A nanobody against the Mrr-like N-terminal domain protein of an actinomycete

The target is a restriction system protein Mrr-like N-terminal domain-containing protein from an Actinomycetes bacterium.

Target sequence: MATSSSDSNLPSFNVLQEALLLMFKTFPGQSFTNLEIEKFVVQELGISDDAQKIPREKSRTELQYRLAWARTKAKGAGLIVRDGTKSWKSSP

Starting nanobody, numbered sequentially along the chain: QVQLVETGGGLVQAGGSLRLSCAASGRTSGINLMAWFRQAPGTEREFVALITSNGLPLYADSVKGRFVISRDNDKNMAYLQMNSLKSEDTAIYYCGAGVGRGFLGYLKAGNYDYWGQGTQVTVSS

A model of the two together, with the target as the first chain:
């Protein structure tokens, strides 16, 4: 069931990235896991249960895939750094 | 309509600990998050910590590493474990409940419709 209508149920990449960056801007110096970042973005943007279930290959959801890219881009821009294997914090 | 009742406040020496509880009753099924705010004399009510129904805790920087928020959704309870207390933690602590979506609005006290009466925490040197 990967159709164009399932893409319309998720916020755009830019909106997802803005919400992710907002977490780290609002709570500077605090460390968050991949799961905690997902929970924040879901709550901040009101992402529906159905949108959260949209699948991606390799057993990830589409949301998880897009958030992984958002974290990678934010790291590349010097805005966040890893704080352990699956955790992140704002750059010093 | 939701009623919130805080307990656990009191007088404690600096470096000590207290545990606050907030019991929610009424139409609690719509609560998305529970929070603690505090107010010292001459100040506005300030954010301390919140926890969402899906279990994400978030903290003000001033309490990070010292305070732990938790909740029991089945009992409609939120808890604030306050460790390593300082004199600047002296305040009335208020429990708030949010029924809407988002986080940013709930960092501001004015966006909560449901508050408890508050419980005094006093930290002496």
């Amino acid at each position: 069931m990967a159709t164009s209508s399932s893409d319309s149920n998720l916020p755009s990449f830019n909106v997802l990235q803005e919400a992710l960056l907002l977490m780290f801007k609002t709570f500077p110096g605090q460390s968050f896991t991949n799961l905690e970042i997902e929970k924040f973005v879901v709550q901040e943007l009101g992402i529906s249960d159905d949108a959260q279930k949209i699948p991606r290959e390799k057993s990830r959801t589409e949301l998880q895939y897009r958030l992984a890219w958002a974290r990678t881009k934010a790291k590349g821009a010097g805005l966040i750094v890893r704080d352990g294997t699956k955790s992140w914090k704002s750059s010093p | 309509q939701v009623q919130l009742v805080e307990t656990g406040g009191g007088l404690v020496q600096a470096g000590g600990s207290l545990r606050l509880s907030c019991a929610a009753s009424g139409r609690t099924s719509g609560i998305n998050l529970m929070a603690w705010f505090r107010q010292a004399p001459g100040t506005e009510r300030e954010f301390v910590a919140l926890i969402t129904s899906n279990g994400l805790p978030l903290y003000a920087d001033s309490v990070k590493g010292r305070f732990v928020i938790s909740r029991d959704n089945d009992k409609n309870m939120a808890y604030l474990q306050m460790n390593s207390l300082k004199s600047e933690d002296t305040a009335i602590y208020y429990c708030g409940a949010g029924v809407g979506r988002g986080f940013l609005g709930y960092l501001k006290a004015g966006n909560y419709d449901y508050w408890g009466q508050g419980t005094q925490v006093t930290v002496s040197s």

All structures and effects described here are predictions from a structural model, plausible but untested by experiment.

The first variant carries L104W in the binder's CDR3 loop, and its predicted affinity is much lower. The original leucine rests against target L22 while its backbone hydrogen-bonds to target E44. With tryptophan, the model finds no reliable binding arrangement, which suggests that a broad, rigid ring fits poorly here. The starting design remains the template, the best design so far and the basis of the next variant.

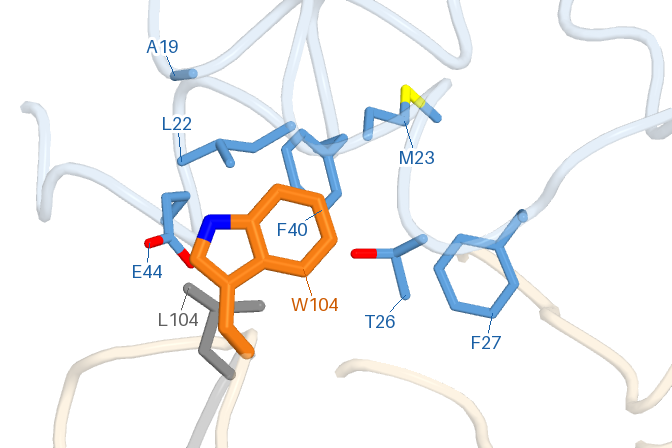
L104W, with the old side chain in gray, the new one in orange, and target residues including L22, F40 and E44 in blue. Throughout, dashed lines are the polar contacts of just the one model drawn; the text goes by what most predictions agree on, which may be fewer bonds.

The replacement G102D also lowers predicted affinity sharply. Binder G102 makes a main-chain hydrogen bond with the backbone of target Q43, whereas the aspartate variant cannot be placed with confidence. Repulsion between the new carboxylate and nearby target E44 is a plausible cause.

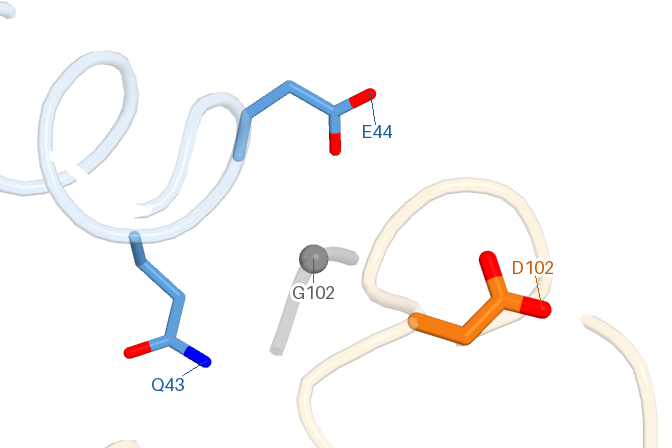
G102D beside target Q43 and E44, with the variant laid onto the template's pose.

With G100N and L107M together, predicted affinity falls far below the template's. Binder G100 only grazes target Q43, and binder L107 lies against the ring of target F27. The variant has no dependable pose. Losing glycine may restrict the loop, or methionine may fit the ring less well, but the two effects cannot be separated.

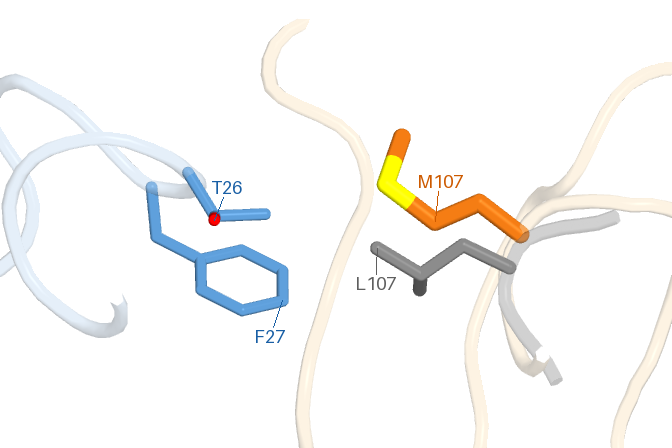
L107M near target T26 and F27, with the variant laid onto the template's pose.

In CDR2, N54S gives a much lower predicted affinity. The asparagine lies along target K39 and hydrogen-bonds to it through the binder's backbone. Serine could in principle keep that bond, yet no convincing complex emerges, so the asparagine side chain probably contributes packing or supports the shape of the loop.

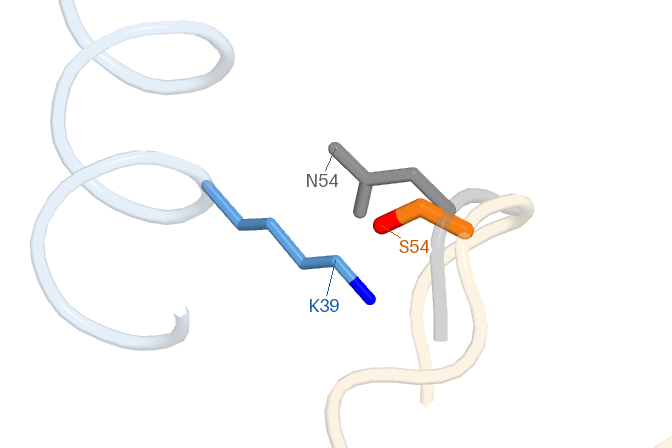
N54S beside target K39.

Predicted affinity is much lower for L104F. The leucine's contacts with target L22 and E44 give way to an uncertain binding mode. Phenylalanine is hydrophobic like leucine, so, as with tryptophan, the difficulty seems to lie in the shape of an aromatic ring.

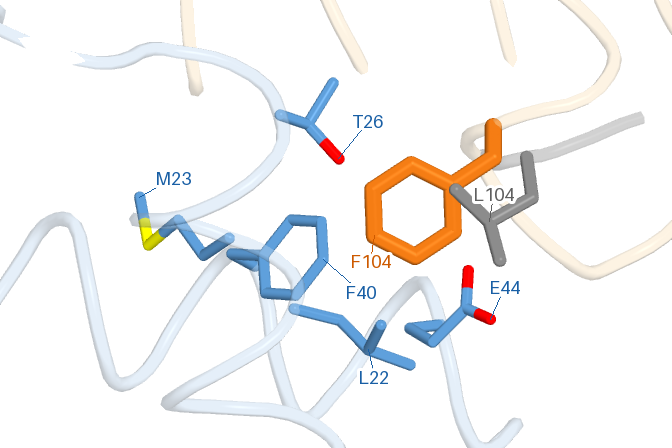
L104F among target L22, M23, T26, F40 and E44.

L56W brings a large drop in predicted affinity. Binder L56 nestles against E36, K39 and F40 on a target helix, and the tryptophan variant finds no settled position. Side chains on successive helical turns leave limited room between them, perhaps too little for an indole.

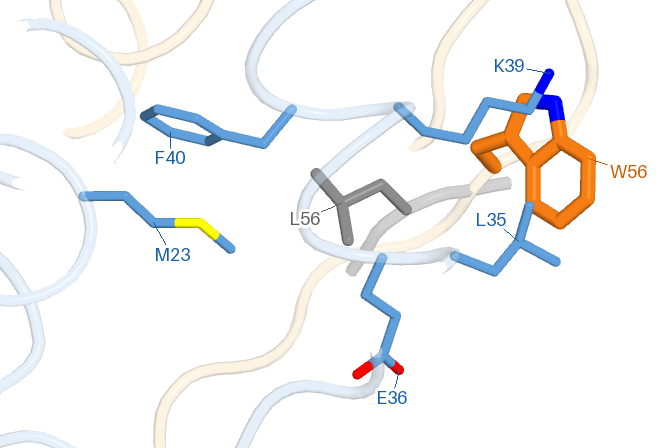
L56W among target M23, L35, E36, K39 and F40.

The F103P variant has a far lower predicted affinity. Binder F103 covers target F40, Q43 and E44, and its backbone hydrogen-bonds to E44. Proline lacks an amide hydrogen and constrains the main chain, either of which could explain why the model no longer places the binder reliably.

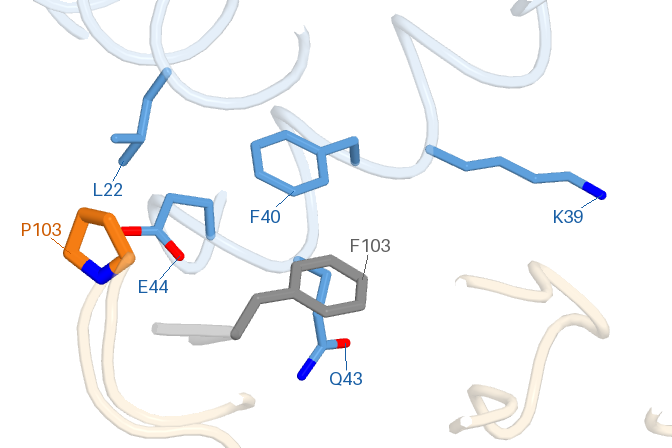
F103P near target F40, Q43 and E44, with the variant laid onto the template's pose.

Combining N54Y with F103W lowers predicted affinity. Binder Y54 still touches target K39 but loses the backbone hydrogen bond to it. Binder W103 keeps the phenylalanine's contacts, extends to target M23 and F27, and hydrogen-bonds to the backbone of target F40. A wider footprint thus need not mean a better design, although neither replacement can be blamed alone.

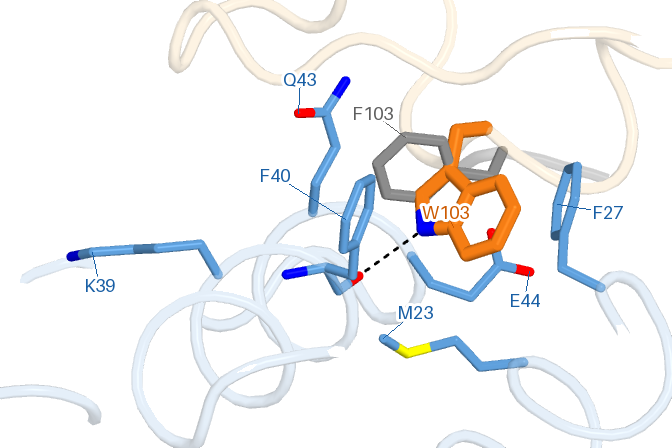
F103W among target M23, F27, K39, F40, Q43 and E44.

Combining N32R with G102K raises predicted affinity. In CDR1, binder R32 only brushes target Q43, as the asparagine does. At binder position 102, the main-chain bond to Q43 is exchanged for a salt bridge with target E44, while binder L104 loses its backbone bond to E44. Charge complementarity would account for both this result and that of G102D, but the lysine is not tested alone. Both replacements enter the template.

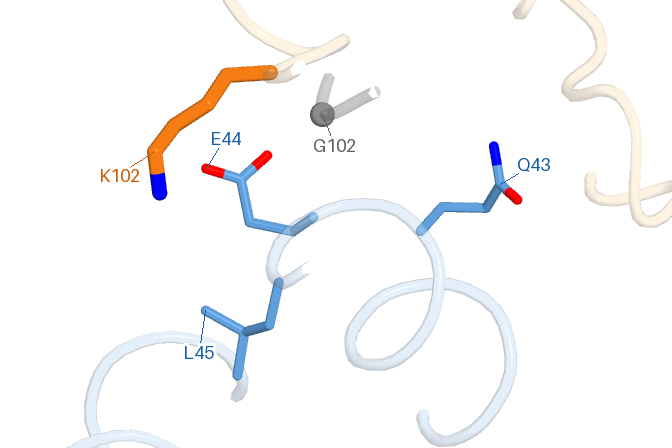
G102K beside target Q43, E44 and L45.

On this template, F103I gives a higher predicted affinity and is carried forward. Isoleucine keeps the packing against target F40 and Q43, and trades packing against target E44 for a backbone hydrogen bond to it. Elsewhere, binder R32 gains a backbone hydrogen bond to Q43, and binder R101 settles against the same residue. The smaller hydrophobic side chain may let the loop sit closer to the helix.

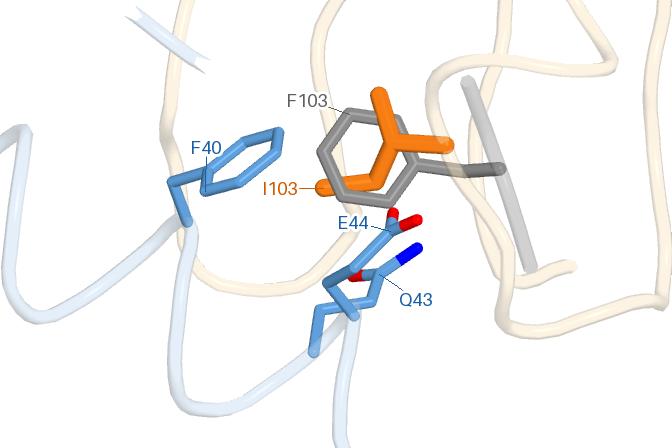
F103I against target F40, Q43 and E44.

L33Q leaves predicted affinity essentially unchanged. The binder's leucine scarcely reaches target Q43, whereas glutamine hydrogen-bonds to it. Binder K64 gains a hydrogen bond to target Q30, and binder R101 gains a backbone bond to Q43 and contact with target G46, but binder R32 loses its bond to Q43. The new polar contacts may only repay that loss and the cost of displacing water. The template keeps L33.

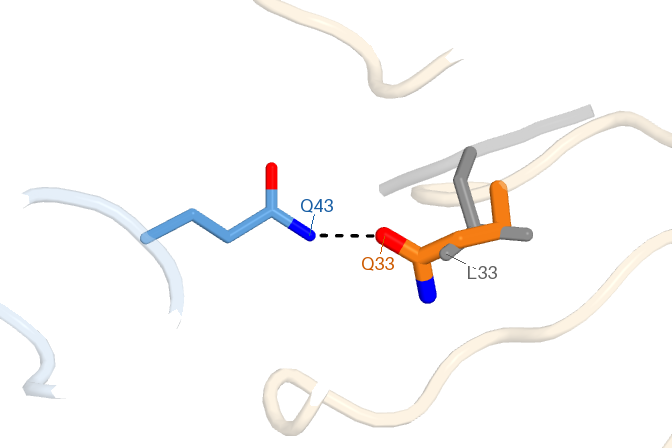
L33Q beside target Q43.

With L104D, predicted affinity is much lower. In the current template, L104 lies against target L22, T26, F27 and F40, while aspartate makes only glancing contact with L22. The hydrogen bond from binder D61 to target Q30 also disappears, as does the packing of binder R101 against target Q43. A short, charged side chain appears ill suited to this largely nonpolar patch.

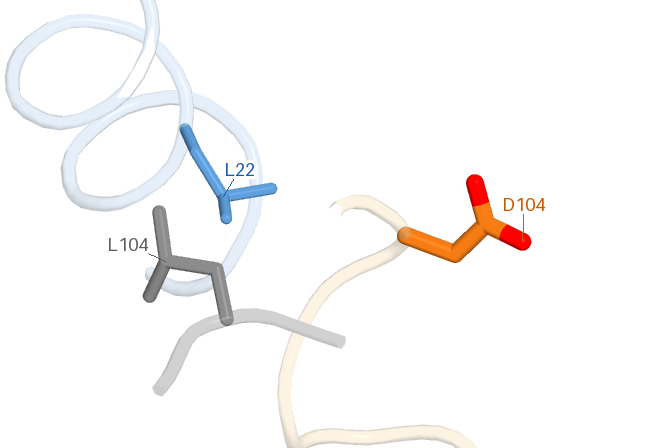
L104D near target L22, with the template laid onto the variant's pose.

The pair I103E and L104I lowers predicted affinity greatly. The template's residues at these positions together cover target L22, T26, F27, F40 and Q43, and the variant yields no trustworthy complex. Glutamate would bring negative charge close to target F40 and E44, and isoleucine branches nearer the backbone than leucine. Either could be responsible.

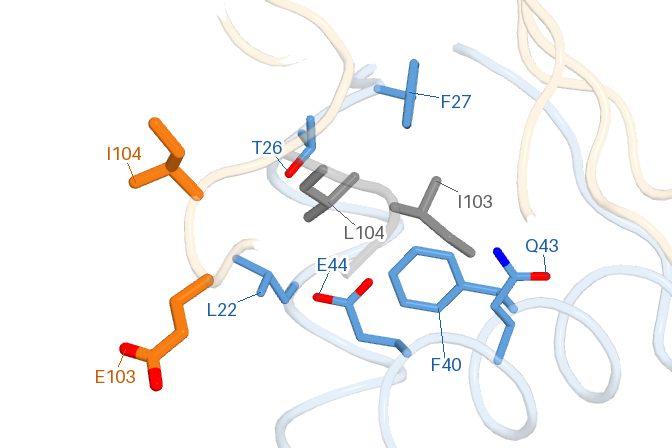
I103E and L104I near target L22, T26, F27, F40, Q43 and E44, with the variant laid onto the template's pose.

Predicted affinity drops steeply with L58P. Binder L58 sits against the rings of target F27 and F32. With proline the whole binder shifts, leaving this position in faint contact with target T26 and E44. Binder R32 and D61 lose their hydrogen bonds to target Q43 and Q30, respectively, and binder L56 parts from target K39. Proline probably both removes useful packing and distorts the backbone.

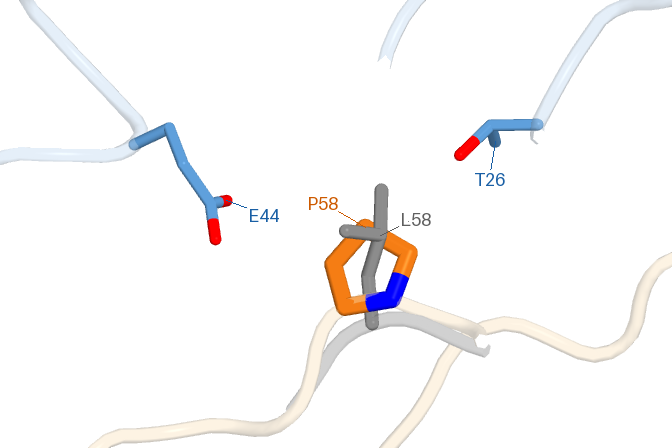
L58P near target T26 and E44, with the template laid onto the variant's pose.

A variant bearing R32H and L56D has a much lower predicted affinity. In the template, R32 makes a backbone hydrogen bond to target Q43, and L56 fits among target M23, E36, K39 and F40. The variant's placement is uncertain. A carboxylate next to E36 and F40 is likely to be costly, though the histidine may contribute too.

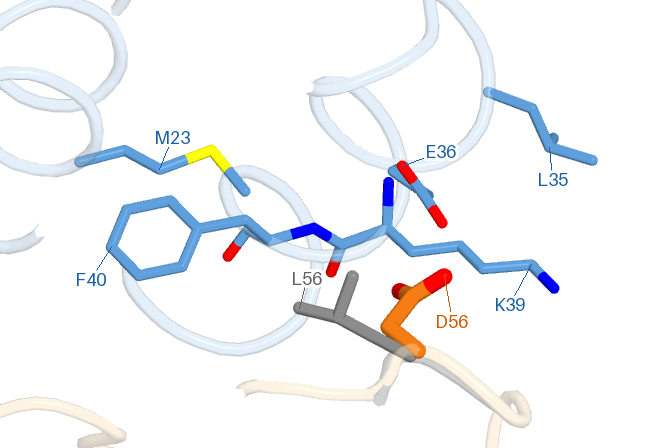
L56D among target M23, L35, E36, K39 and F40, with the variant laid onto the template's pose.

With L104R, predicted affinity is higher. Arginine retains the contacts with target L22 and T26 but gives up those with F27 and F40. Binder K64 gains hydrogen bonds to target Q30 and the backbone of target S31, and binder L107 reaches T26, while binder R32 loses its bond to target Q43. Unlike aspartate or an aromatic ring, arginine may lay a flexible hydrocarbon stem on the patch while keeping its charge solvated, though the gain could also come from the adjustments elsewhere. R104 joins the template.

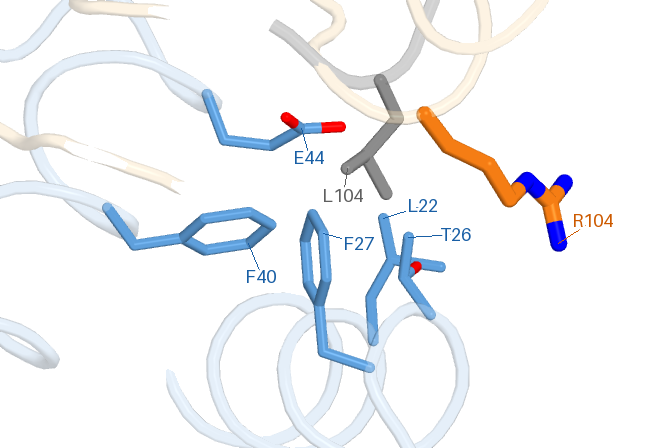
L104R among target L22, T26, F27, F40 and E44.

L58W makes predicted affinity far lower. Tryptophan preserves the leucine's contacts with target F27 and F32 and adds target M23. However, binder D61 loses its hydrogen bond to target Q30, and binder K64 loses both its packing against Q30 and its bond to the target's S31 backbone. The larger ring may hold the nanobody framework away from this target loop.

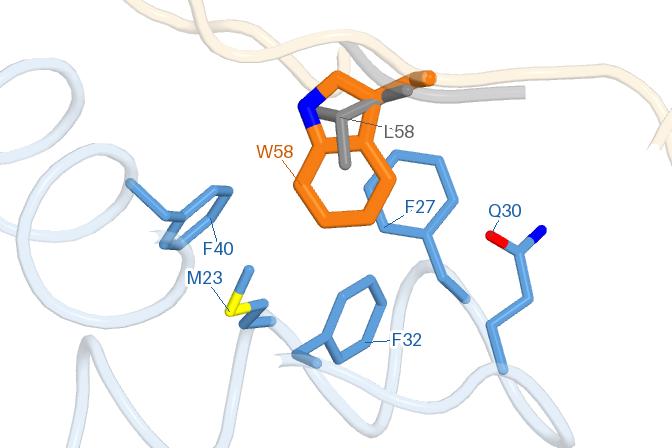
L58W among target M23, F27, Q30, F32 and F40.

Together, L56E and G100S give a much lower predicted affinity. Binder L56 is seated among target M23, E36, K39 and F40, whereas binder G100 hardly meets target Q43. The variant has no well-defined pose. An acid at position 56 again seems unsuitable, but both variants that replace G100 also fare poorly, so the cause remains open.

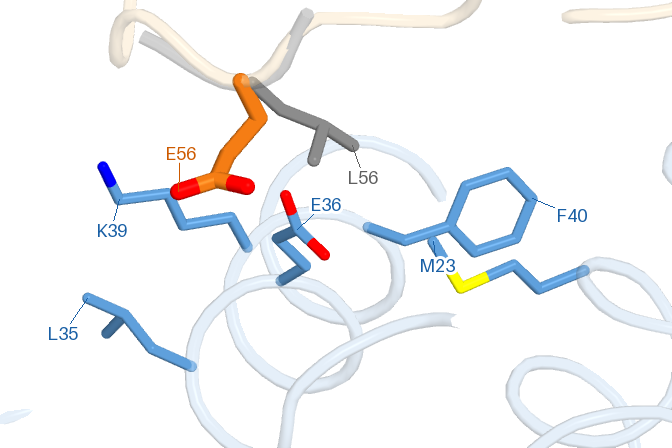
L56E among target M23, L35, E36, K39 and F40, with the variant laid onto the template's pose.

The best design overall carries N32R, G102K, F103I and L104R. Its predicted affinity is much higher than that of the starting nanobody, and its interface is modelled with confidence.

Final sequence: QVQLVETGGGLVQAGGSLRLSCAASGRTSGIRLMAWFRQAPGTEREFVALITSNGLPLYADSVKGRFVISRDNDKNMAYLQMNSLKSEDTAIYYCGAGVGRKIRGYLKAGNYDYWGQGTQVTVSS

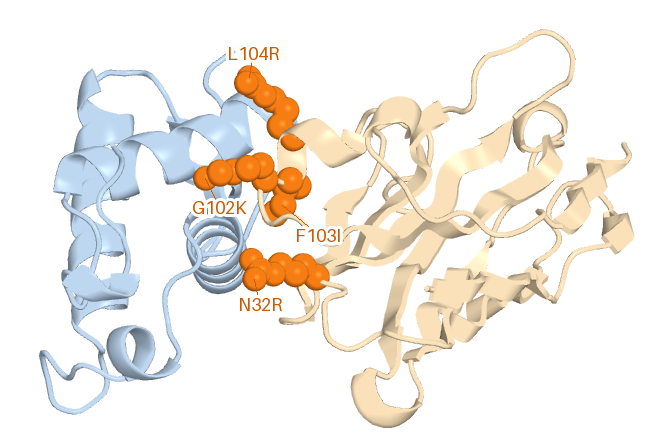
The whole final complex, with the target in pale blue, the binder in pale orange, and the side chains that differ from the start as orange spheres.

Against this target, the predictions favor medium-sized aliphatic side chains at the core of the interface: binder L56 against target M23 and F40, binder L58 against target F27 and F32, binder I103 against target F40 and Q43, and binder L107 against target T26 and F27. They also favor long, flexible, basic residues in CDR3. Binder R104 rests on target L22 and T26, and binder K102, introduced together with R32, lies by target E44 and hydrogen-bonds to its backbone in the final model. Polar contacts complete the site, with binder N54 on target K39, binder T52 on target Q43, and binder Y59, D61 and K64 hydrogen-bonded to target Q30.

The predictions disfavor tryptophan at binder positions 56 and 58, aromatic rings at 104, proline at 58 and 103, and serine at 54. Aspartate at 102 or 104 sharply lowers predicted affinity, and acids at 56 and 103 look similarly unpromising, although they appear only alongside other replacements. The favored binder covers the target's nonpolar surface without crowding it, keeps negative charge away from target E36 and E44, and preserves the framework's contacts with target Q30.